A binder to this site on cytochrome c6 has to grip a surface with few large side chains. The helical and loop residues here are mostly small, many of them alanines, with an isoleucine, a proline and a charged arginine among them. The chemical problem is to cover that surface closely while finding partners for the polar groups that become buried.

Target sequence: MRLLFAFFIICHIFTNNVQLTFAADLDAGEQIFSANCSACHANGNNAIMPDKTLKSDALSENKMNSIEAITNQVKNGKNAMPAFGGRLADEDIENVANYVLNKSENGW

Starting nanobody: EVQLVESGGGLVQPGGSLRLSCAASGFTFTPYLMAWFRQAPGKEREFVAESMLGLPILYGASVVGRFTMSRDDSKNTVYLQMNSLRAEDTAVYYCAAITRSRSGDFSFYWGQGTLVTVSS

Predicted starting complex, target first:
């Protein structure tokens, strides 16, 4: 009884702490970007709206330089950008948002 | 030479339907992505629908449930069935194709557009 109770507590703690740390998932974000985004956003550009790039200056000017802002736009779409909320899981959307922000800060 | 030619635009009353066609020619291999966009006067180009190789068709939020994209590979043609049309659907509708080279480079191709007017 005590060993089973301790095991349930440990499992509960682990499941409650399964909050994905997205800093380690940049490789996952890169794969998602390559499969879903690179057709329009190769090298951090924008083939459809050339002035709205994924580069640091443009993200800052458009108030898109945060995980929350990028995640929201990937999920919901905007203008010529499709909504990915119906195709990608929320976790995948957050991984690609981290990748985009990281690349914008470190260079495409 | 790659060409995309849209057709089927016209004047239609609210609640009506139209079917747009985009005939593709000059491709040496299947495009990576085929898509529909639209642009109303004085507005930015808006995403409508996309068919990407190996994935389900994706729709814009303003048209989901009303528009259906399809293709006929035997004719190298994609279609946009537009039902329950509204005045805000008035726009020039563009077909687009994206190809990917073996080196991974993307090329974009646009049609000239077809005008859809939804008006009483």
């Amino acid at each position: 009884m005590r060993l089973l109770f301790a095991f349930f507590i440990i499992c509960h703690i682990f499941t409650n702490n399964v909050q994905l740390t997205f800093a380690a998932d940049l490789d996952a974000g890169e794969q998602i970007f390559s499969a879903n985004c690179s057709a329009c956003h190769a090298n951090g550009n924008n083939a459809i709206m050339p002035d709205k790039t994924l580069k640091s200056d443009a993200l800052s000017e458009n108030k898109m330089n945060s995980i929350e802002a990028i995640t929201n736009q990937v999920k919901n779409g905007k203008n010529a950008m499709p909504a990915f909320g119906g195709r990608l899981a929320d976790e995948d959307i957050e991984n690609v948002a981290n990748y985009v922000l990281n690349k914008s800060e470190n260079g495409w | 030479e790659v060409q995309l030619v849209e057709s089927g635009g016209g004047l239609v009353q609210p609640g009506g339907s139209l079917r747009l066609s985009c005939a593709a020619s000059g491709f040496t291999f299947t495009p990576y992505l085929m898509a529909w966009f639209r642009q109303a006067p004085g507005k930015e180009r808006e995403f409508v629908a996309e068919s990407m190789l190996g994935l389900p068709i994706l729709y814009g939020a303003s048209v989901v449930g009303r528009f259906t994209m399809s293709r006929d590979d035997s004719k190298n043609t994609v279609y946009l069935q537009m039902n329950s049309l509204r005045a805000e659907d008035t726009a020039v509708y563009y077909c687009a194709a994206i190809t990917r080279s073996r080196s991974g480079d993307f090329s974009f191709y646009w049609g000239q557009g077809t005008l859809v007017t939804v008006s009483s």

All structures and binding effects discussed here come from modelling, and none is an experimental finding. Numbering is sequential along each chain, with no antibody scheme applied.

At the outset, the nanobody's framework residues Arg45 and Phe47 form backbone hydrogen bonds with target Ala80 and Asn79. Its CDR2 loop faces target Pro82 and Arg87, while CDR3 covers the target from Ser38 to Ile48. Each candidate carries swaps in the binder and is compared with the template, the best design so far.

## Candidate 1

Here Tyr32 to Met, Leu58 to Glu and Phe106 to Tyr are examined. Predicted binding is greatly diminished.

In the template, Tyr32 of CDR1 grazes the target helix, Leu58 of CDR2 rests against target Pro82 and Arg87, and Phe106 of CDR3 covers target Ser38 and Ala39. The variant cannot be placed reliably. Glutamate may suit the nonpolar proline poorly, but the swaps cannot be judged separately.

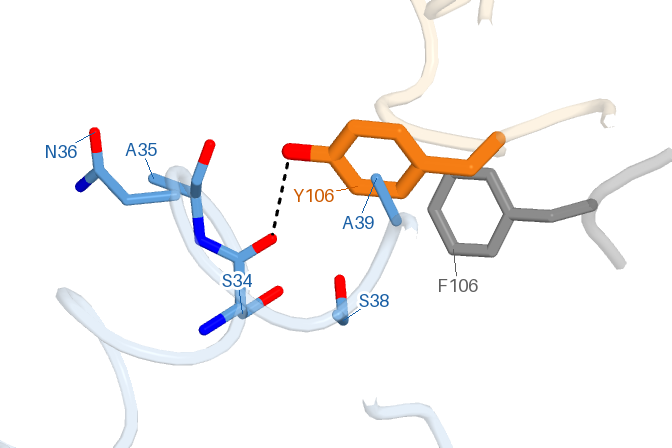
Phe106 to Tyr near target Ser38 and Ala39, with the old side chain gray, the new one orange and target residues blue. Throughout, dashed lines are the polar contacts of just the one model drawn; the text follows the consensus of the predictions, so the two can differ.

## Candidate 2

Following Leu55 to Arg and Phe106 to Tyr, the complex is predicted to be about equally stable.

Tyr106 keeps the ring contacts, reaches target Ala42 and hydrogen-bonds to target Ser38. In CDR2, Leu55 lies against target Arg87, whereas Arg55 only brushes target Ala35 and Asn36. Gains and losses may cancel, and the template stays.

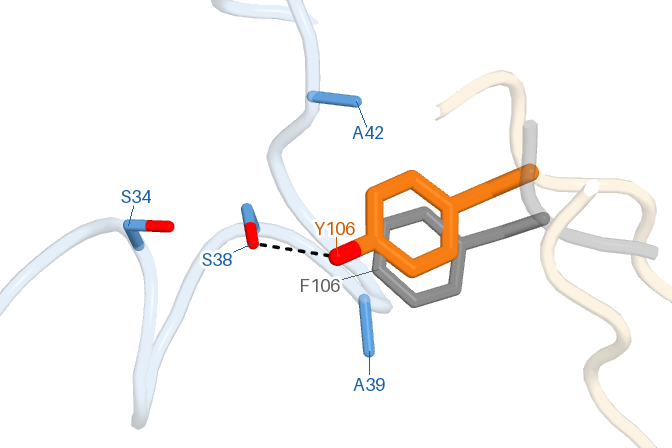
Phe106 to Tyr beside target Ser38, Ala39 and Ala42.

## Candidate 3

The variant with Tyr32 to Glu and Leu58 to Tyr behaves as an improved binder in the model.

Tyr58 lies against target Arg87, though without leucine's contact to target Pro82. An aromatic face suits arginine's flat, charged end, which may explain the gain. Glu32 makes no lasting contact, and neither swap is isolated. Elsewhere, binder Trp110 meets target Ile48, and binder Leu55 leaves the arginine. Both swaps enter the template.

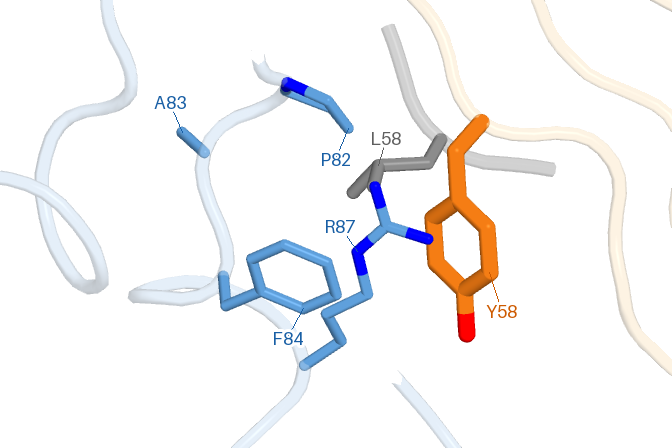
Leu58 to Tyr beside target Pro82 and Arg87.

## Candidate 4

Expected effect on affinity of Tyr58 to Ile, Arg100 to Pro and Phe108 to Asn: strongly detrimental.

These swaps remove the rings lying against target Arg87 and against target Ala47 and Ile48. Arg100 only skims target Ser38, but proline could reshape CDR3. No dependable bound structure emerges to distinguish these explanations.

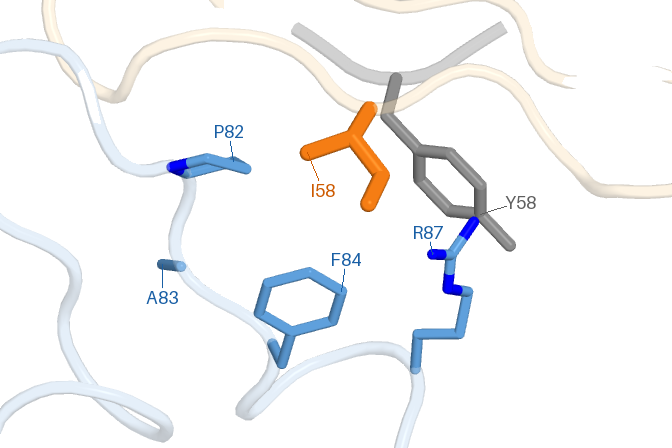
Tyr58 to Ile near target Pro82, Ala83 and Arg87.

## Candidate 5

Here Phe106 to Arg is examined alone. Predicted binding is diminished.

The phenyl ring covers target Ser38, Ala39 and Ala42, and arginine exchanges that coverage for a hydrogen bond to the serine. In this template, an exposed polar bond apparently does not repay the lost packing.

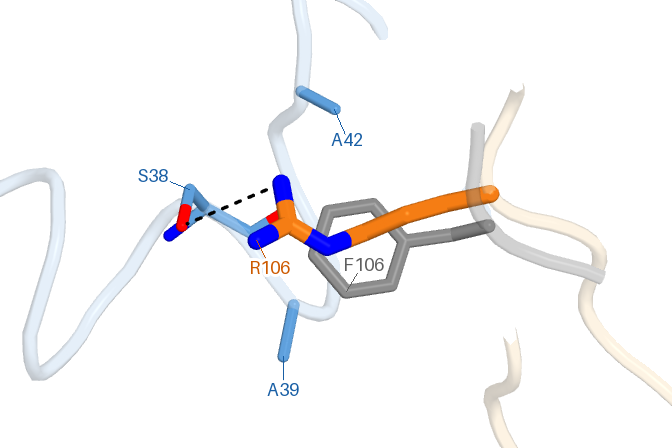
Phe106 to Arg beside target Ser38, Ala39 and Ala42.

## Candidate 6

Following Tyr58 to Glu and Phe108 to Tyr, the modelled complex is much less stable.

Glutamate might seem a natural partner for target Arg87, but it removes the ring resting there. Tyr108 adds a hydroxyl to the side chain that meets nonpolar target Ala47 and Ile48. The model finds no convincing arrangement, and either swap could be responsible.

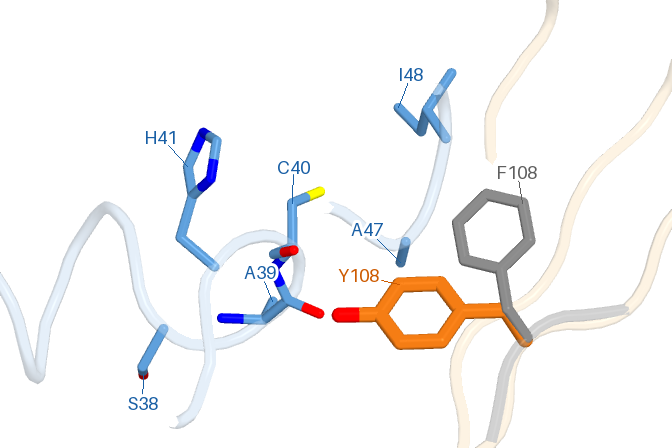
Phe108 to Tyr, overlaid on the template's pose, near target Ala47 and Ile48.

## Candidate 7

The variant with Glu50 to Arg, Arg100 to His and Phe106 to Tyr is predicted to be a severely compromised binder.

Glu50 in CDR2 forms a salt bridge with target Arg87, so arginine here would turn attraction into repulsion. That is a plausible cause, although the variant's position is too uncertain to show it and the CDR3 swaps may contribute.

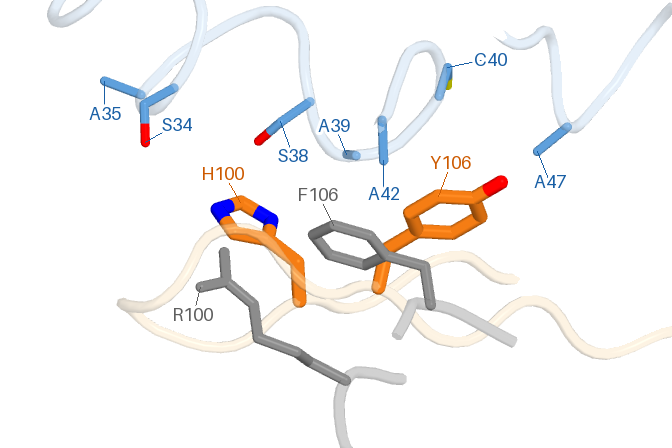
Phe106 to Tyr and Arg100 to His near target Ser38, Ala39 and Ala42.

## Candidate 8

Expected effect on affinity of Leu55 to Arg: beneficial.

Leu55 has no persistent contact in this template, while the longer arginine hydrogen-bonds to target Asn36. The same swap in candidate 2 made no such bond and displaced a working leucine, which may explain the difference. Arg55 is carried forward.

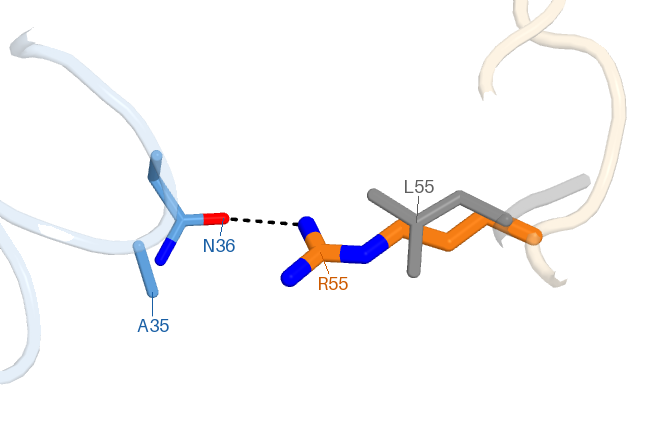
Leu55 to Arg beside target Ala35 and Asn36.

## Candidate 9

Here Glu50 to Val and Phe106 to His are examined. Predicted binding is sharply diminished.

Valine cannot keep the salt bridge to target Arg87, and histidine offers target Ser38 and Ala39 a smaller, more polar ring. No reliable complex is obtained. As in candidate 7, suspicion falls on the missing carboxylate, without proof.

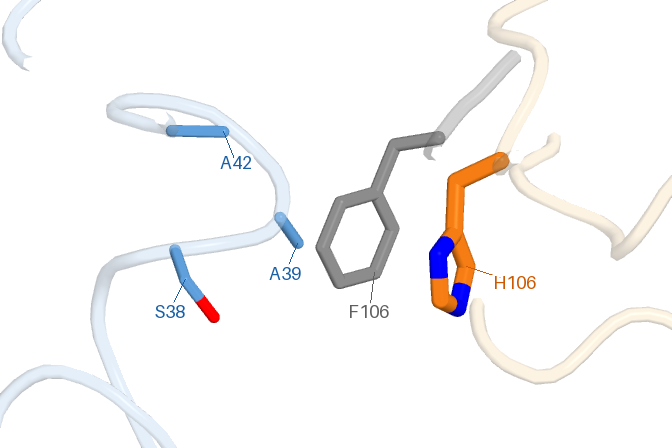
Phe106 to His, overlaid on the template's pose, near target Ser38 and Ala39.

## Candidate 10

Following Phe106 to Arg, now alongside Arg55, the complex is predicted to be less stable.

Arginine again hydrogen-bonds to target Ser38 and gives up the ring's packing against that residue and target Ala39. The gain in CDR2 does not seem to alter this trade.

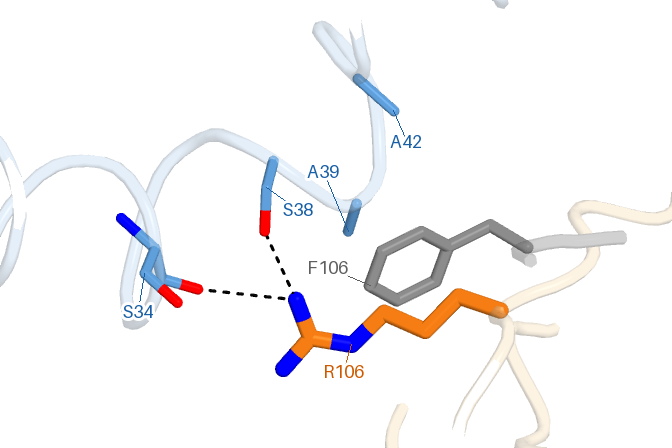
Phe106 to Arg near target Ser38 and Ala39.

## Candidate 11

The variant with Arg55 to Trp, Tyr58 to Leu and Ile98 to Val behaves as a badly compromised binder in the model.

The swaps remove the hydrogen-bonding arginine at target Asn36, take the ring from target Arg87 and shorten the CDR3 side chain touching target Ala39. With no trustworthy structure, the loss cannot be divided among them.

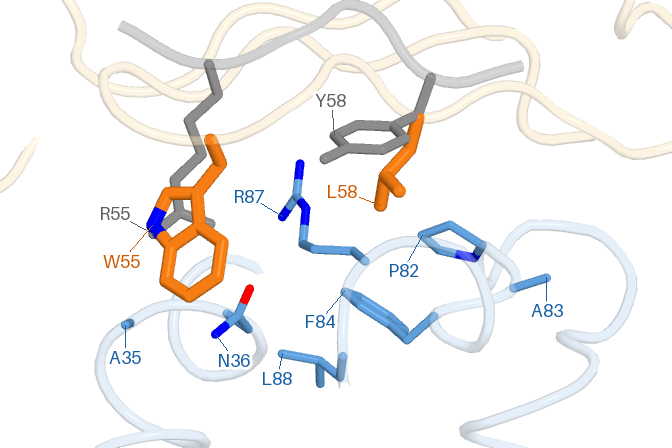
Arg55 to Trp and Tyr58 to Leu near target Asn36, Pro82 and Arg87.

## Candidate 12

Expected effect on affinity of Tyr58 to Leu alone: strongly detrimental.

Without the ring against target Arg87, the model cannot settle on a binding mode, so this swap could account for candidate 11 by itself. Yet leucine served in the starting design. The dependence on tyrosine seems to arise alongside binder Glu32 and Arg55, for reasons the contacts do not reveal.

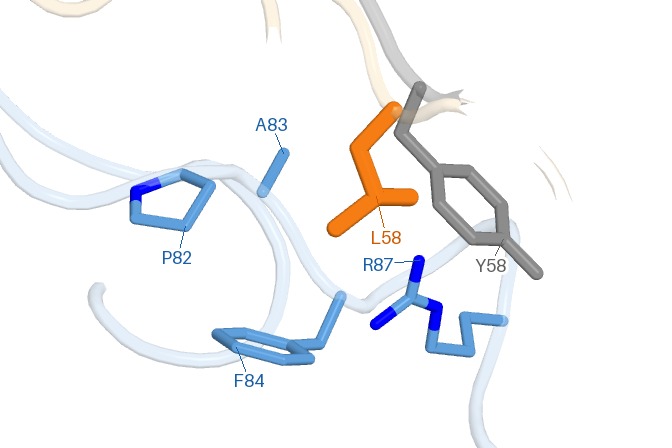
Tyr58 to Leu near target Pro82 and Arg87.

## Candidate 13

Here Glu50 to Phe and Ile98 to Ala are examined. Predicted binding is greatly diminished.

Phe50 sits against target Pro82 and Arg87, and binder Tyr58 gains contacts with target Pro82 and Ala83. However, the salt bridge is gone, and Ala98 scarcely reaches target Ala39. The added contacts apparently cannot offset those combined losses.

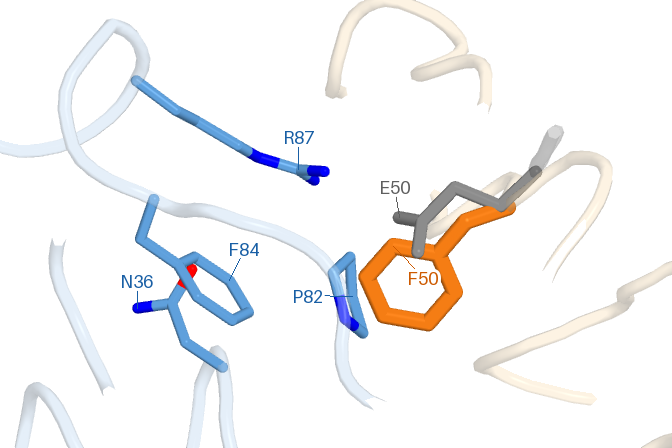
Glu50 to Phe beside target Pro82 and Arg87.

## Candidate 14

Following Ile98 to Ala, Phe106 to Leu and Phe108 to Ser, the modelled complex is far less stable.

Leu106 still fits against target Ala39, Cys40 and Ala42, and binder Arg100 gains a hydrogen bond to target Ser38. But Ala98 hardly meets target Ala39, and Ser108 loses target Ile48 and only grazes target Ala47. Shrinking these side chains together probably leaves too little bulk against the target's small residues.

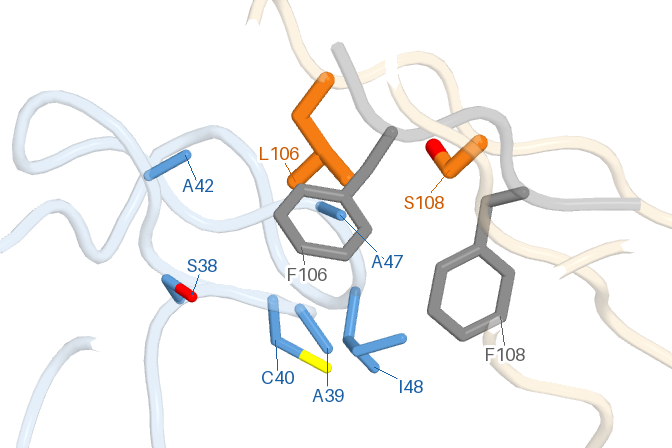
Phe106 to Leu and Phe108 to Ser near target Ala39, Ala42, Ala47 and Ile48.

## Candidate 15

The variant with Ile57 to Pro, Phe106 to Arg and Phe108 to Thr is predicted to be an improved binder.

Thr108 gives up target Ile48 but stays against target Ala47 and hydrogen-bonds to its backbone, as suits a side chain with both methyl and hydroxyl groups. Arg106 lies against target Ala42, leaving Ser38 and Ala39. Position 57 makes no lasting contact before or after, though proline may stiffen CDR2.

Elsewhere, binder Glu32 meets target Ala39, and binder Tyr58 adds contact with target Pro82 and a hydrogen bond to the backbone of target Ala83. Binder Glu44 loses its salt bridge to target Lys52. Since Arg106 alone was unfavorable, the gain appears to depend on its companions. All three swaps enter the template.

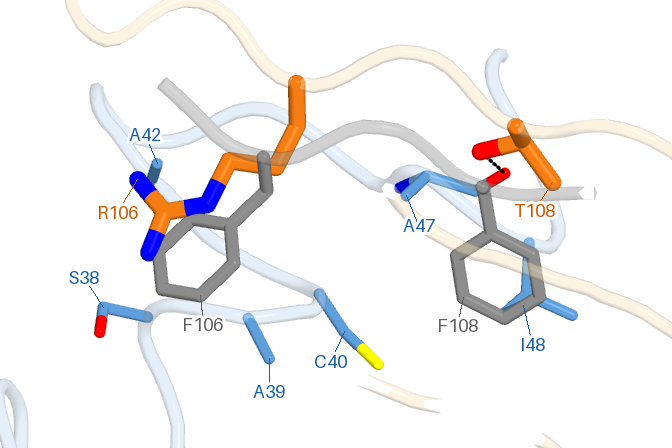
Phe106 to Arg and Phe108 to Thr near target Ala42 and Ala47.

## Candidate 16

Expected effect on affinity of Met52 to Leu and Arg106 to Tyr: detrimental.

Position 52 in CDR2 only skims target Ala35 and Ala39 with either side chain. Tyr106 keeps target Ala42 and adds target Ala39, which binder Glu32 loses. The two may compete for that alanine, but the contacts do not clearly explain the decline.

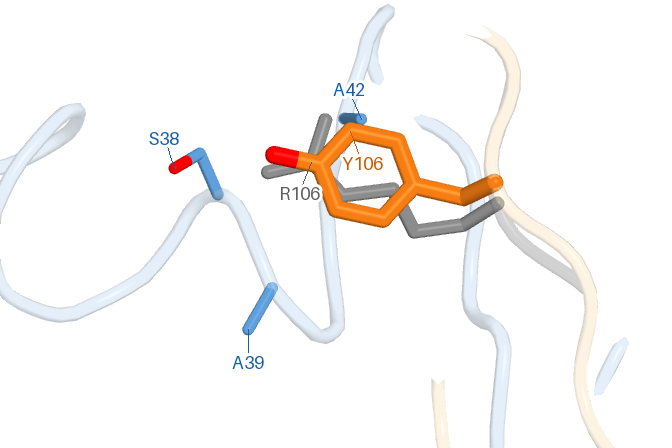
Arg106 to Tyr beside target Ala39 and Ala42.

## Candidate 17

Here Tyr58 to Arg is examined. Predicted binding is severely diminished.

Tyrosine now engages target Pro82, Arg87 and the backbone of Ala83, while the variant has no credible placement. Losing the ring and bringing a positive charge near the target's arginine probably both count against it.

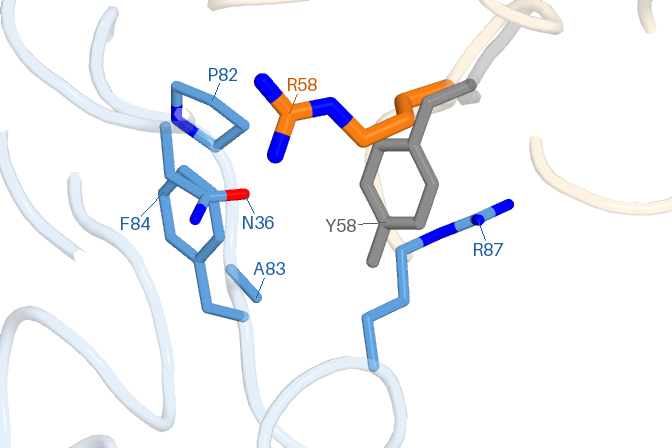
Tyr58 to Arg near target Pro82, Ala83 and Arg87.

## Candidate 18

Following Arg55 to Leu and Ile98 to Ser, the complex is predicted to be much less stable.

In this template, Arg55 hydrogen-bonds to the backbone of target Ala35, and Ile98 rests against target Ala47. Leucine cannot make that bond, and serine lacks the nonpolar bulk. The binding mode becomes uncertain, and either loss could matter.

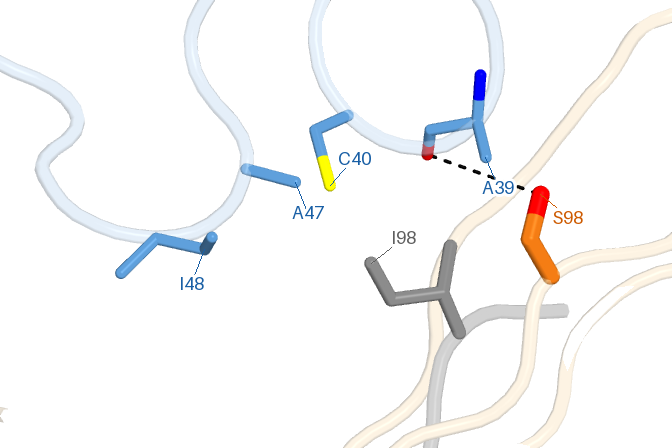
Ile98 to Ser near target Ala39 and Ala47.

## What the target asks of a binder

Candidate 15 is the best design overall, carrying Glu32, Arg55, Pro57, Tyr58, Arg106 and Thr108. It is predicted to bind far better than the start, with moderate confidence in its interface.

Final nanobody: EVQLVESGGGLVQPGGSLRLSCAASGFTFTPELMAWFRQAPGKEREFVAESMLGRPPYYGASVVGRFTMSRDDSKNTVYLQMNSLRAEDTAVYYCAAITRSRSGDRSTYWGQGTLVTVSS

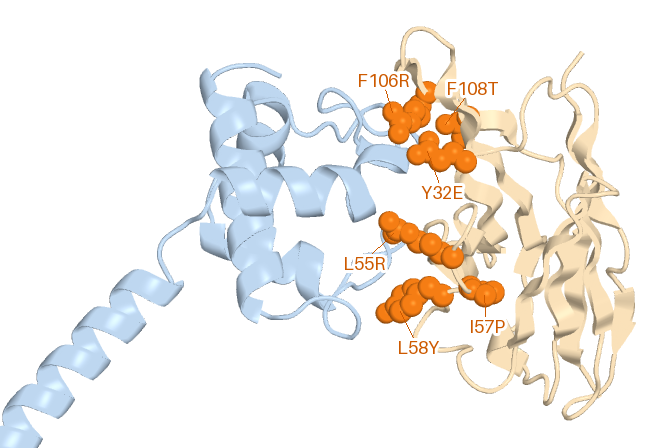
The final complex, with the target pale blue, the binder pale orange and side chains that differ from the start as orange spheres.

The predictions favor meeting target Arg87 with both an acid and a ring: binder Glu50 for the salt bridge, and Tyr58 to cover the arginine and target Pro82. At binder position 55, they favor arginine, a long hydrogen-bond donor that reaches target Ala35 or Asn36. The framework, never varied here, supplies backbone bonds through Arg45 and Phe47, and covers target Ile48 with Phe37 and Trp110.

In CDR3, the predictions favor nonpolar bulk at position 98, although no swap there is tested alone. Positions 106 and 108 accept either two phenylalanines or, in company with Pro57, arginine and a threonine that bonds to the target backbone. They advise against removing the acid at 50, replacing Tyr58 with an aliphatic or charged residue, shrinking several CDR3 side chains together, or introducing Arg106 on its own.